# Nanobody design against a YafQ family toxin

The target was a type II toxin-antitoxin system YafQ family toxin from a Synergistaceae bacterium.

Target sequence: MRSVRQTRQTAAFKRDFKREIKRASRHILKERLWGVVAALTMGSPLDPSYRDHPLGGNWRGHRECHIAPDLLLLYYLSEDALTLVRLGSHAELFGL

Starting nanobody, numbered sequentially along the chain: DVQLVESGGGVVQPGGSLRLSCVASGYGASFYLMGWYRQAPGKEREKVAHIDTKGKIDYADSAKGRFTISRDESKNTVYLQMNSLRPEDTAAYYCRALSTTDLNYYWGQGTLVTVSS

Co-folded model of the target and the binder:
Amino acid sequence: MRSVRQTRQTAAFKRDFKREIKRASRHILKERLWGVVAALTMGSPLDPSYRDHPLGGNWRGHRECHIAPDLLLLYYLSEDALTLVRLGSHAELFGL
Amino acid sequence: DVQLVESGGGVVQPGGSLRLSCVASGYGASFYLMGWYRQAPGKEREKVAHIDTKGKIDYADSAKGRFTISRDESKNTVYLQMNSLRPEDTAAYYCRALSTTDLNYYWGQGTLVTVSS
Repeated sequence: MRSVRQTRQTAAFKRDFKREIKRASRHILKERLWGVVAALTMGSPLDPSYRDHPLGGNWRGHRECHIAPDLLLLYYLSEDALTLVRLGSHAELFGL
Repeated sequence: DVQLVESGGGVVQPGGSLRLSCVASGYGASFYLMGWYRQAPGKEREKVAHIDTKGKIDYADSAKGRFTISRDESKNTVYLQMNSLRPEDTAAYYCRALSTTDLNYYWGQGTLVTVSS
């Protein structure tokens, strides 16, 4: 039953989110993150502009989508929850 | 310290109407998506309706044509107008909201609706 999927957040995500929202003169960026969370918890498809895609390797089972050009959300879905794992630039998330 | 408080539940005869209200409060209380769920005894909690900040509405099939969700941003309040009530609408009704501040969903404690003759 996906109609009551909850959100979960890793400790890393909580820190990432607090950092990004304090930077946020970017109200539009906040709205895109809200939209992704709402859509994923309701089981709705994401707008193509998010460029949502699966990750491989050590991140197998996780997905990545683009909140803004260099602002990525890493997440995974289970039957009962959307888990928000990281939020940040490609360099911040992958050490590149 | 986000708090959602439902009101407006009660006992009504089949065919009757009720209007539910949910008032949100707390520091930085700001919500992208607000909505209503219900849970009958022995059943899983199910969606009734949602409304977002742009007025986009989504109804469960069981609610279409009988229930109307609306939102008053100035009062941080979401409403559910329930018309043509049936015994199968008997349930606890819960307000649910997605916070823009912390990206968590919050639940109210619920208000009971009983439809019986």

All structures and binding effects described here are computed predictions that only experiments could confirm.

Trial 1. The mutation T101L, in CDR3 of the starting nanobody, improved the modelled interface. Thr101 had only grazed the target's Phe17, while the leucine kept that light contact and also reached the target's Ile21. A longer, nonpolar side chain probably suited these hydrophobic neighbours, although it touched both only lightly. T101L was carried forward.

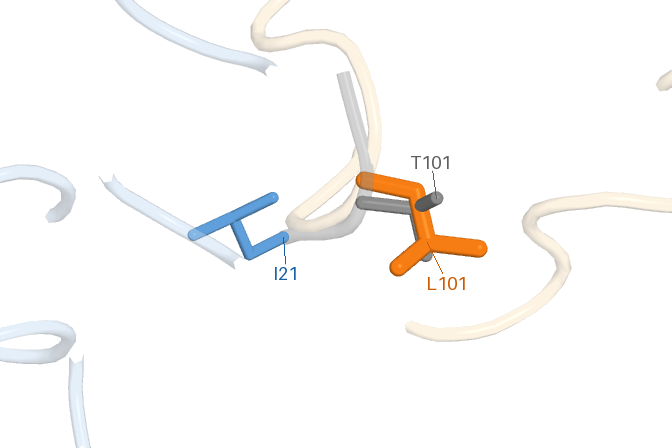
T101L beside the target's Ile21, with the old side chain in gray, the new one in orange and the target's residues in blue. These views use one predicted model apiece and draw its polar contacts as dashes; only those that persist from model to model count as bonds in the text.

Trial 2. With L103F, also in CDR3, predicted affinity fell sharply relative to the best design so far. Leu103 had nestled among the target's Phe13, Phe17, Leu33, Val37 and Leu84, its backbone hydrogen-bonded to the target's Thr7. Phenylalanine kept all of this and added the target's Gln9 and Trp34, and the binder's Leu98 and Ser99 also engaged Trp34. The contacts therefore did not explain the loss, though the rigid ring may have fitted this hydrophobic pocket less comfortably than leucine.

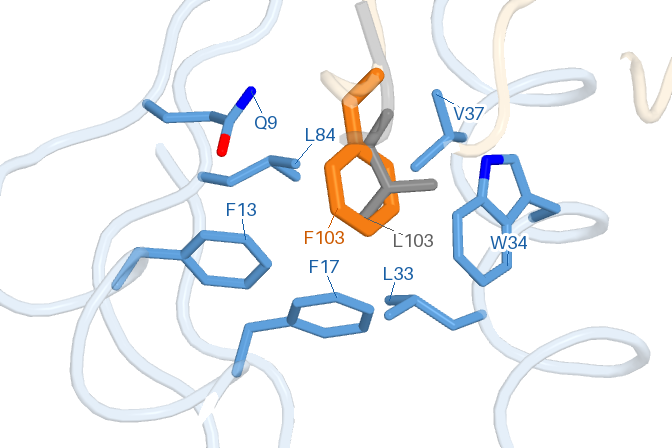
L103F among the target's Gln9, Phe13, Phe17, Leu33, Trp34, Val37 and Leu84.

Trial 3. L103S made the nanobody a far poorer predicted binder. Where leucine had filled the target's pocket around Phe13, Phe17 and Leu84, the serine variant could not be placed on the target with confidence. A small, polar side chain would presumably have left that greasy space mostly empty.

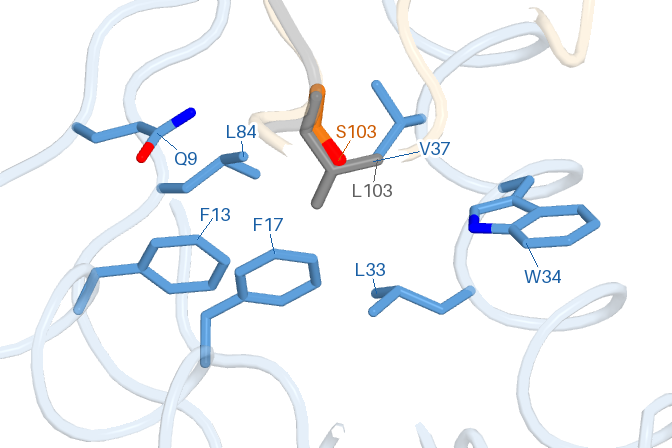
L103S laid onto the earlier design's pose, with the target's Phe13, Phe17, Leu33, Val37 and Leu84.

Trial 4. The CDR3 mutation Y105T ranked far worse than the best design so far. Tyr105 had lain against the target's Thr7 and Thr41 and formed a hydrogen bond with Thr41. Threonine merely brushed the target's Gln6 and Thr7, and the binder's Leu103 lost its contact with the target's Val37. Threonine also has a hydroxyl, but it seemed too short to reach across this site.

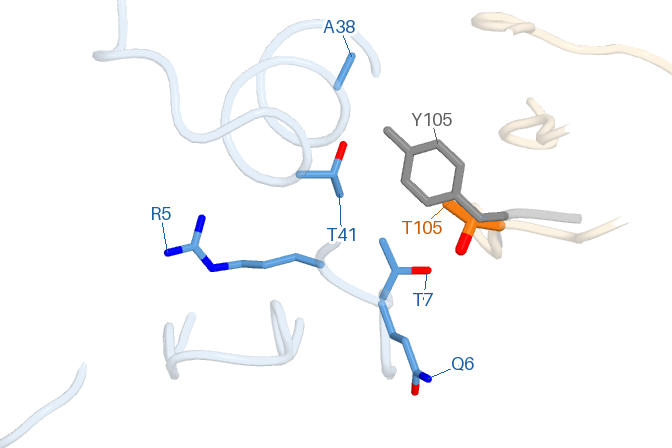
Y105T near the target's Arg5, Gln6, Thr7, Ala38 and Thr41.

Trial 5. Predicted binding was improved by D58T, in CDR2. Neither the aspartate nor the threonine made a lasting contact with the target, so the interface offered no direct explanation. Removing a negative charge, or adding a residue that generally suits a β-strand, may have helped indirectly. D58T joined T101L in the best design so far.

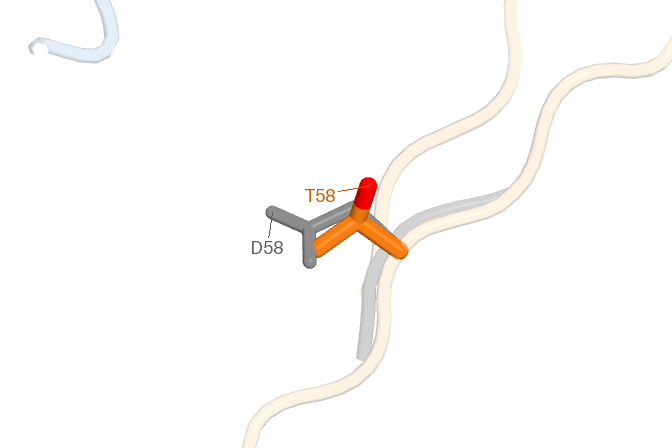
D58T, with no target residue close enough to be drawn.

Trial 6. When the binder's CDR1 received L33M, the modelled interface deteriorated. Methionine rested on the target's Ala38 and Met42, just as leucine had. Elsewhere, the binder's Leu103 gained contact with the target's Trp34, while the binder's Asn104 lost a hydrogen bond to the target's Gln9. With its own partners unchanged, the more flexible methionine may simply have been a looser fit than branched leucine.

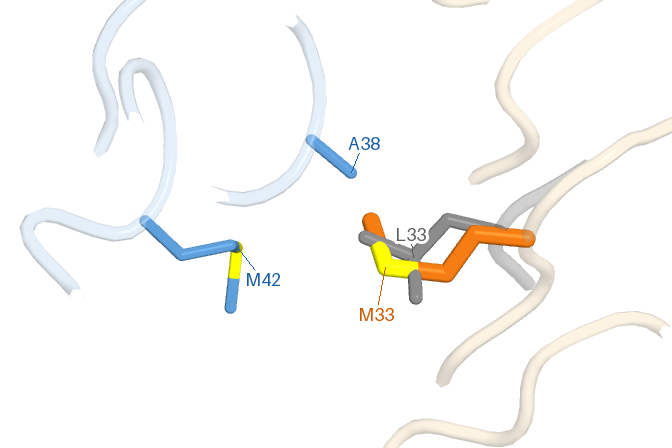
L33M against the target's Ala38 and Met42.

Trial 7. Y105H greatly reduced predicted binding. Histidine preserved tyrosine's packing and hydrogen bond with the target's Thr41, but it no longer lay against Thr7, and the backbone hydrogen bond from the binder's Leu103 to Thr7 disappeared too. New contacts from the binder's Leu98, Ser99 and Leu103 to the target's Trp34 did not compensate. The smaller ring apparently served the Thr41 side of the site but could not span it as tyrosine did.

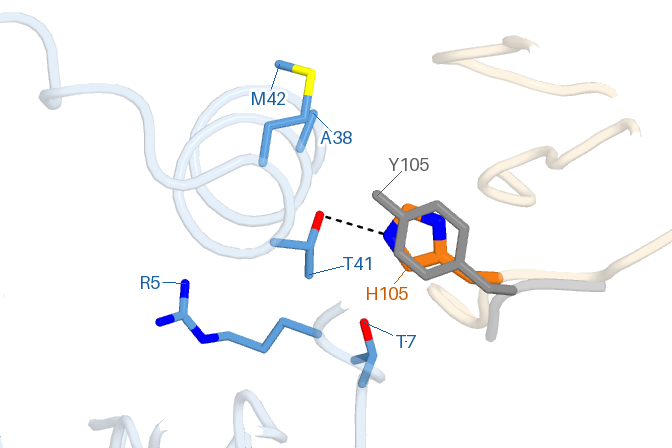
Y105H with the target's Arg5, Thr7, Ala38, Thr41 and Met42.

Trial 8. Predicted affinity dropped steeply with L103K. No reliable binding pose emerged to replace the one in which leucine sat among the target's nonpolar side chains. Lysine has a long hydrocarbon stem, but its charged tip would probably have been costly to bury there. Together with the serine and phenylalanine results, this suggested that the pocket was selective for both hydrophobicity and shape.

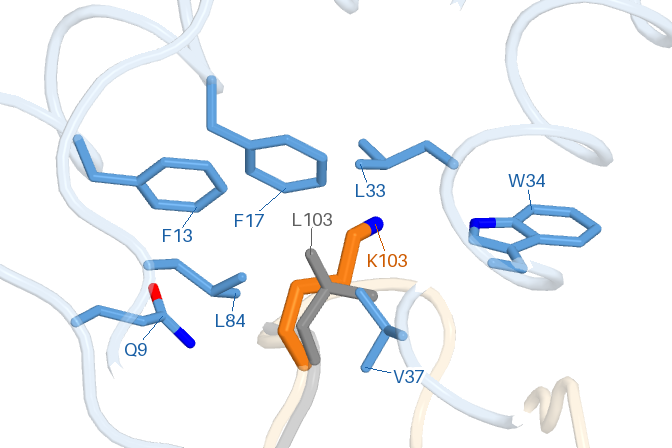
L103K superimposed on the earlier design's pose, among the target's Phe13, Phe17, Leu33, Val37 and Leu84.

Trial 9. R96Q, at the base of CDR3, gave a much poorer predicted binder. Arg96 had donated a hydrogen bond to the backbone of the target's Arg5, whereas glutamine only skimmed the target's Val4. The binder's Asn104 also lost its hydrogen bond to the target's Gln9, although the binder's Leu103 picked up the target's Trp34. Arginine's length and positively charged end likely let it reach a backbone carbonyl that the shorter, neutral glutamine could not.

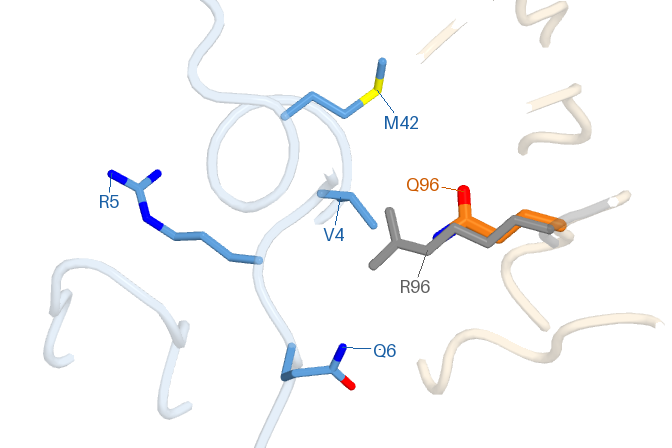
R96Q near the target's Val4, Arg5, Gln6 and Met42.

Trial 10. D52N in CDR2 and S99N in CDR3, introduced together, ranked better than the best design so far. Neither position held a steady contact with the target before or after. The binder's Thr100 gained a backbone hydrogen bond to the target's Trp34, while the binder's Leu103 and Asn104 lost contact with the target's Leu33 and a hydrogen bond to its Gln9, respectively. A small adjustment of CDR3 or the removal of another negative charge may have helped, but the gain could not be assigned to either mutation. Both were kept, alongside T101L and D58T.

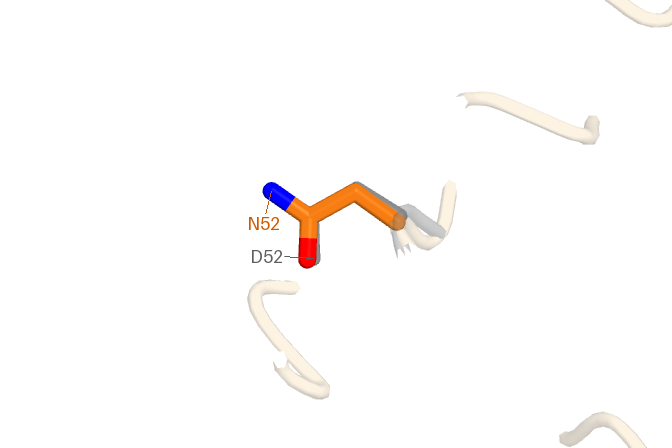
D52N, with no target residue near enough to be shown.

Trial 11. Combining Y32Q in CDR1 with L98Y in CDR3 caused the modelled interface to deteriorate severely. Tyr32 had covered the target's Trp34, Gly35 and Ala38, and Leu98 had sat against Val37 and Ala38 on the same helix. The variant had no dependable pose. Losing a flat ring at one position or adding bulk at the other could each have spoiled the fit, and this trial did not separate them.

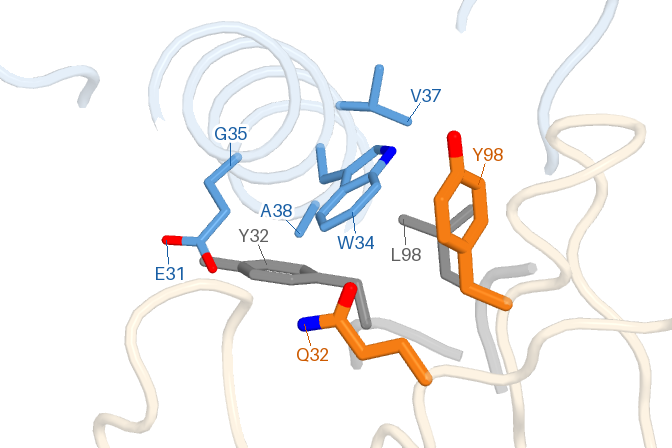
Y32Q and L98Y laid onto the earlier design's pose, with the target's Glu31, Trp34, Gly35, Val37 and Ala38.

Trial 12. The pair Y32L and T100V ranked far worse. Tyr32 and the CDR3 residue Thr100 had both leaned on the target's Trp34, with Thr100 also hydrogen-bonding to it through the backbone. After the mutations, the complex could not be modelled confidently. Both new side chains were hydrophobic, so nonpolar character alone seemed insufficient here, though it was unclear which mutation was responsible.

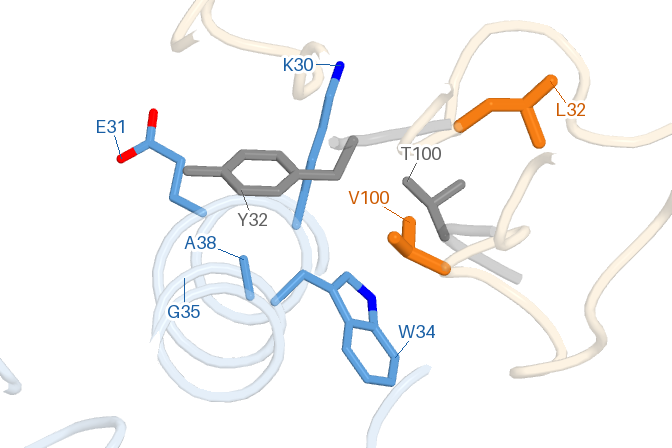
Y32L and T100V near the target's Lys30, Glu31, Trp34, Gly35 and Ala38.

Trial 13. Predicted binding was much reduced by Y32H together with Y105Q. The pose shifted, and His32 had no stable contact in place of tyrosine's hold on the target's helix. Gln105 still touched the target's Thr41, but its hydrogen bonds went to Thr7 and the Arg5 backbone instead. The binder's Leu33 moved from the target's Ala38 and Met42 to Trp34, and the framework residue Tyr37 left the target's Val4. The binder's Arg45 newly reached the target's Met42, and its Arg96 the backbone of Ala38. These new contacts appeared to be a poor substitute for the original arrangement, though neither mutation could be blamed alone.

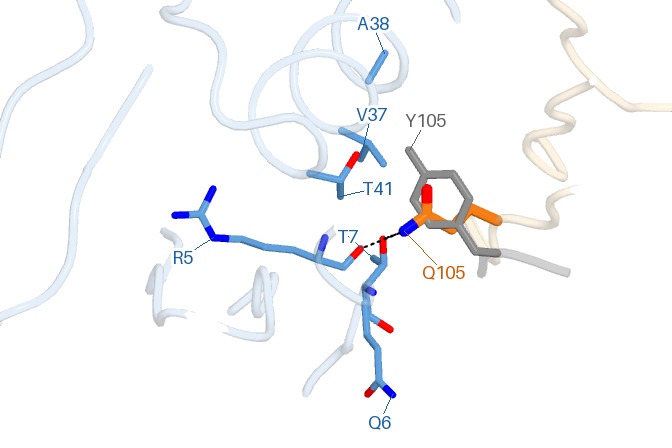
Y105Q with the target's Arg5, Gln6, Thr7, Val37, Ala38 and Thr41.

Trial 14. H50V in CDR2, paired with T100Y, produced a far poorer predicted binder. His50 had pressed against the target's Met42 and Thr100 against its Trp34, but the variant found no convincing pose. Valine may have been too short to reach Met42, or tyrosine too large to sit beside Trp34; the two effects were not distinguishable.

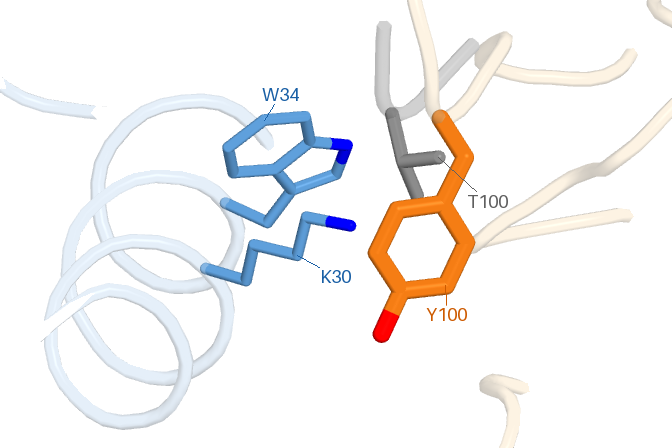
T100Y beside the target's Lys30 and Trp34.

Trial 15. With Y105L, the modelled interface deteriorated markedly. Leucine retained tyrosine's packing on the target's Thr7 and Thr41 but could not form the hydrogen bond to Thr41. The binder's Lys47 also lost its hydrogen bond to the backbone of the target's Met42, and the binder's Leu103 lost the target's Leu84, while its Leu98 gained the target's Trp34. Histidine had kept the Thr41 hydrogen bond without the full packing, and leucine did the reverse, suggesting that the site needed both.

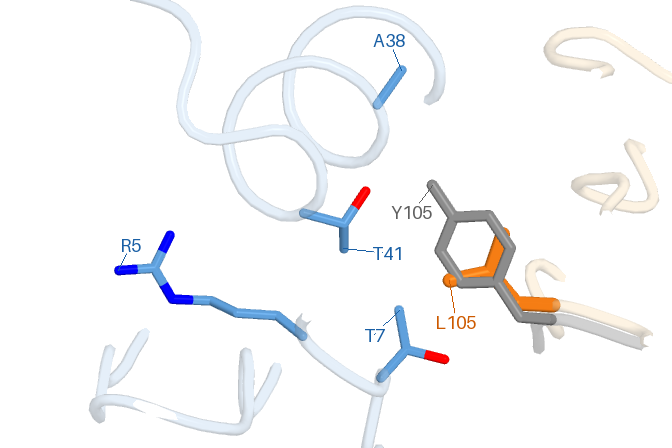
Y105L near the target's Arg5, Thr7, Ala38 and Thr41.

Trial 16. Predicted affinity fell a long way when Y32N was combined with T100V. The original residues had both contacted the target's Trp34, and once more no trustworthy pose was obtained without them. Small, polar asparagine would probably have covered little of the helix surface under Tyr32, but a contribution from the valine could not be excluded.

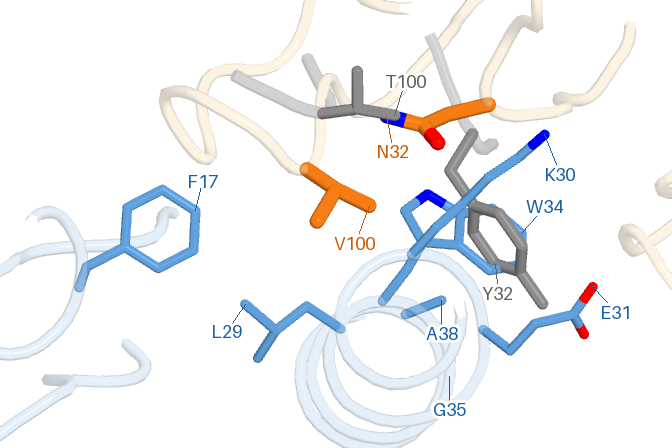
Y32N and T100V with the target's Lys30, Glu31, Trp34, Gly35 and Ala38.

Trial 17. Y32L on its own ranked far worse than the best design so far. Tyrosine's contacts with the target's Trp34, Gly35 and Ala38 gave way to an uncertain pose, so this mutation was enough to account for the outcome of trial 12 without T100V. Glycine and alanine leave a shallow patch on a helix, and a broad ring probably covered it better than branched leucine could. That reading also fitted the paired trials with smaller glutamine, histidine and asparagine at this position.

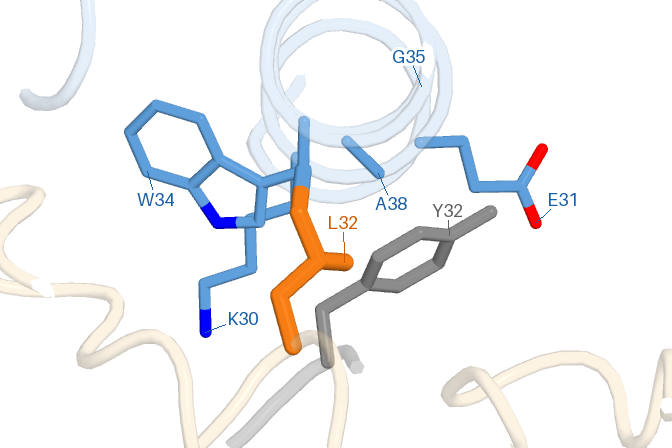
Y32L beside the target's Lys30, Glu31, Trp34, Gly35 and Ala38.

Trial 18. The CDR3 mutation N104D left predicted binding essentially unchanged. Asn104 had been in only slight contact with the target's Thr7 and Gln9. Aspartate formed a hydrogen bond to Thr7, and the binder's Leu103 regained the target's Leu33. The new bond may have been offset by the cost of drawing a charged group away from water. The mutation was not carried forward.

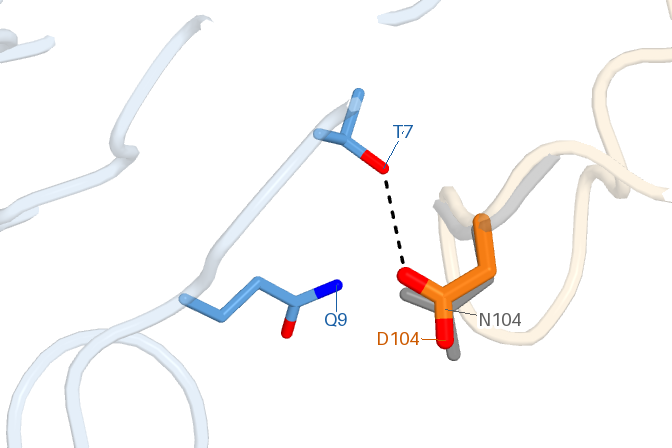
N104D next to the target's Thr7 and Gln9.

The best design overall came from trial 10 and carried D52N, D58T, S99N and T101L. It ranked far better than the starting nanobody, and its interface was predicted with confidence.

Final sequence: DVQLVESGGGVVQPGGSLRLSCVASGYGASFYLMGWYRQAPGKEREKVAHINTKGKITYADSAKGRFTISRDESKNTVYLQMNSLRPEDTAAYYCRALNTLDLNYYWGQGTLVTVSS

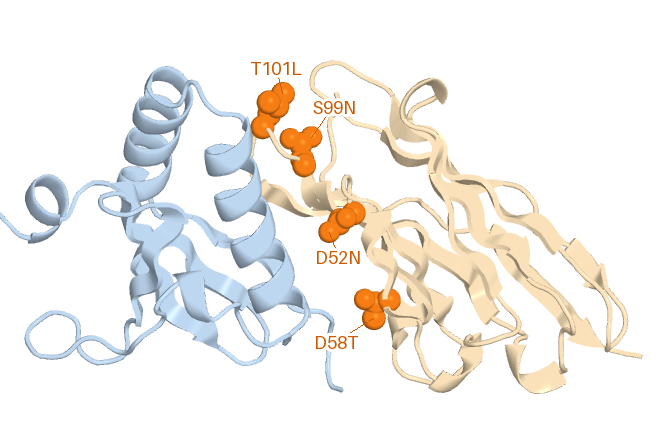
The final complex, with the target in pale blue, the binder in pale orange and the side chains that differ from the start as orange spheres.

For this target, the predictions favored an interface built around CDR3. The binder's position 103 needed a medium-sized aliphatic side chain, leucine, against the target's Phe13, Phe17 and Leu84; small polar, charged and aromatic replacements all fared much worse. Position 105 favored tyrosine, which both spanned the target's Thr7 and Thr41 and hydrogen-bonded to Thr41. Position 96 favored arginine, long enough to reach the backbone of the target's Arg5. In CDR1, position 32 favored tyrosine's broad ring over the target's Trp34, Gly35 and Ala38, and position 33 preferred leucine to methionine against Ala38 and Met42.

Around this core, the binder's Leu98 and Thr100 lay on the same target helix, and its Lys47 and His50 met the target's Met42. The binder's Tyr37 and Trp107 packed against the target's Val4, its Asp102 backbone bonded to the target's Gln9, and its Lys54 formed a salt bridge with the target's Glu31. None of these was mutated alone, so their individual needs remained open.

The predicted gains came from the margins: a leucine at binder position 101 near the target's Phe17 and Ile21, and neutral polar residues at positions without steady target contact (58, and 52 with 99 as a pair). The predictions argued against shrinking either key tyrosine, altering Leu103 or Arg96, or assuming that extra contacts would make a better design.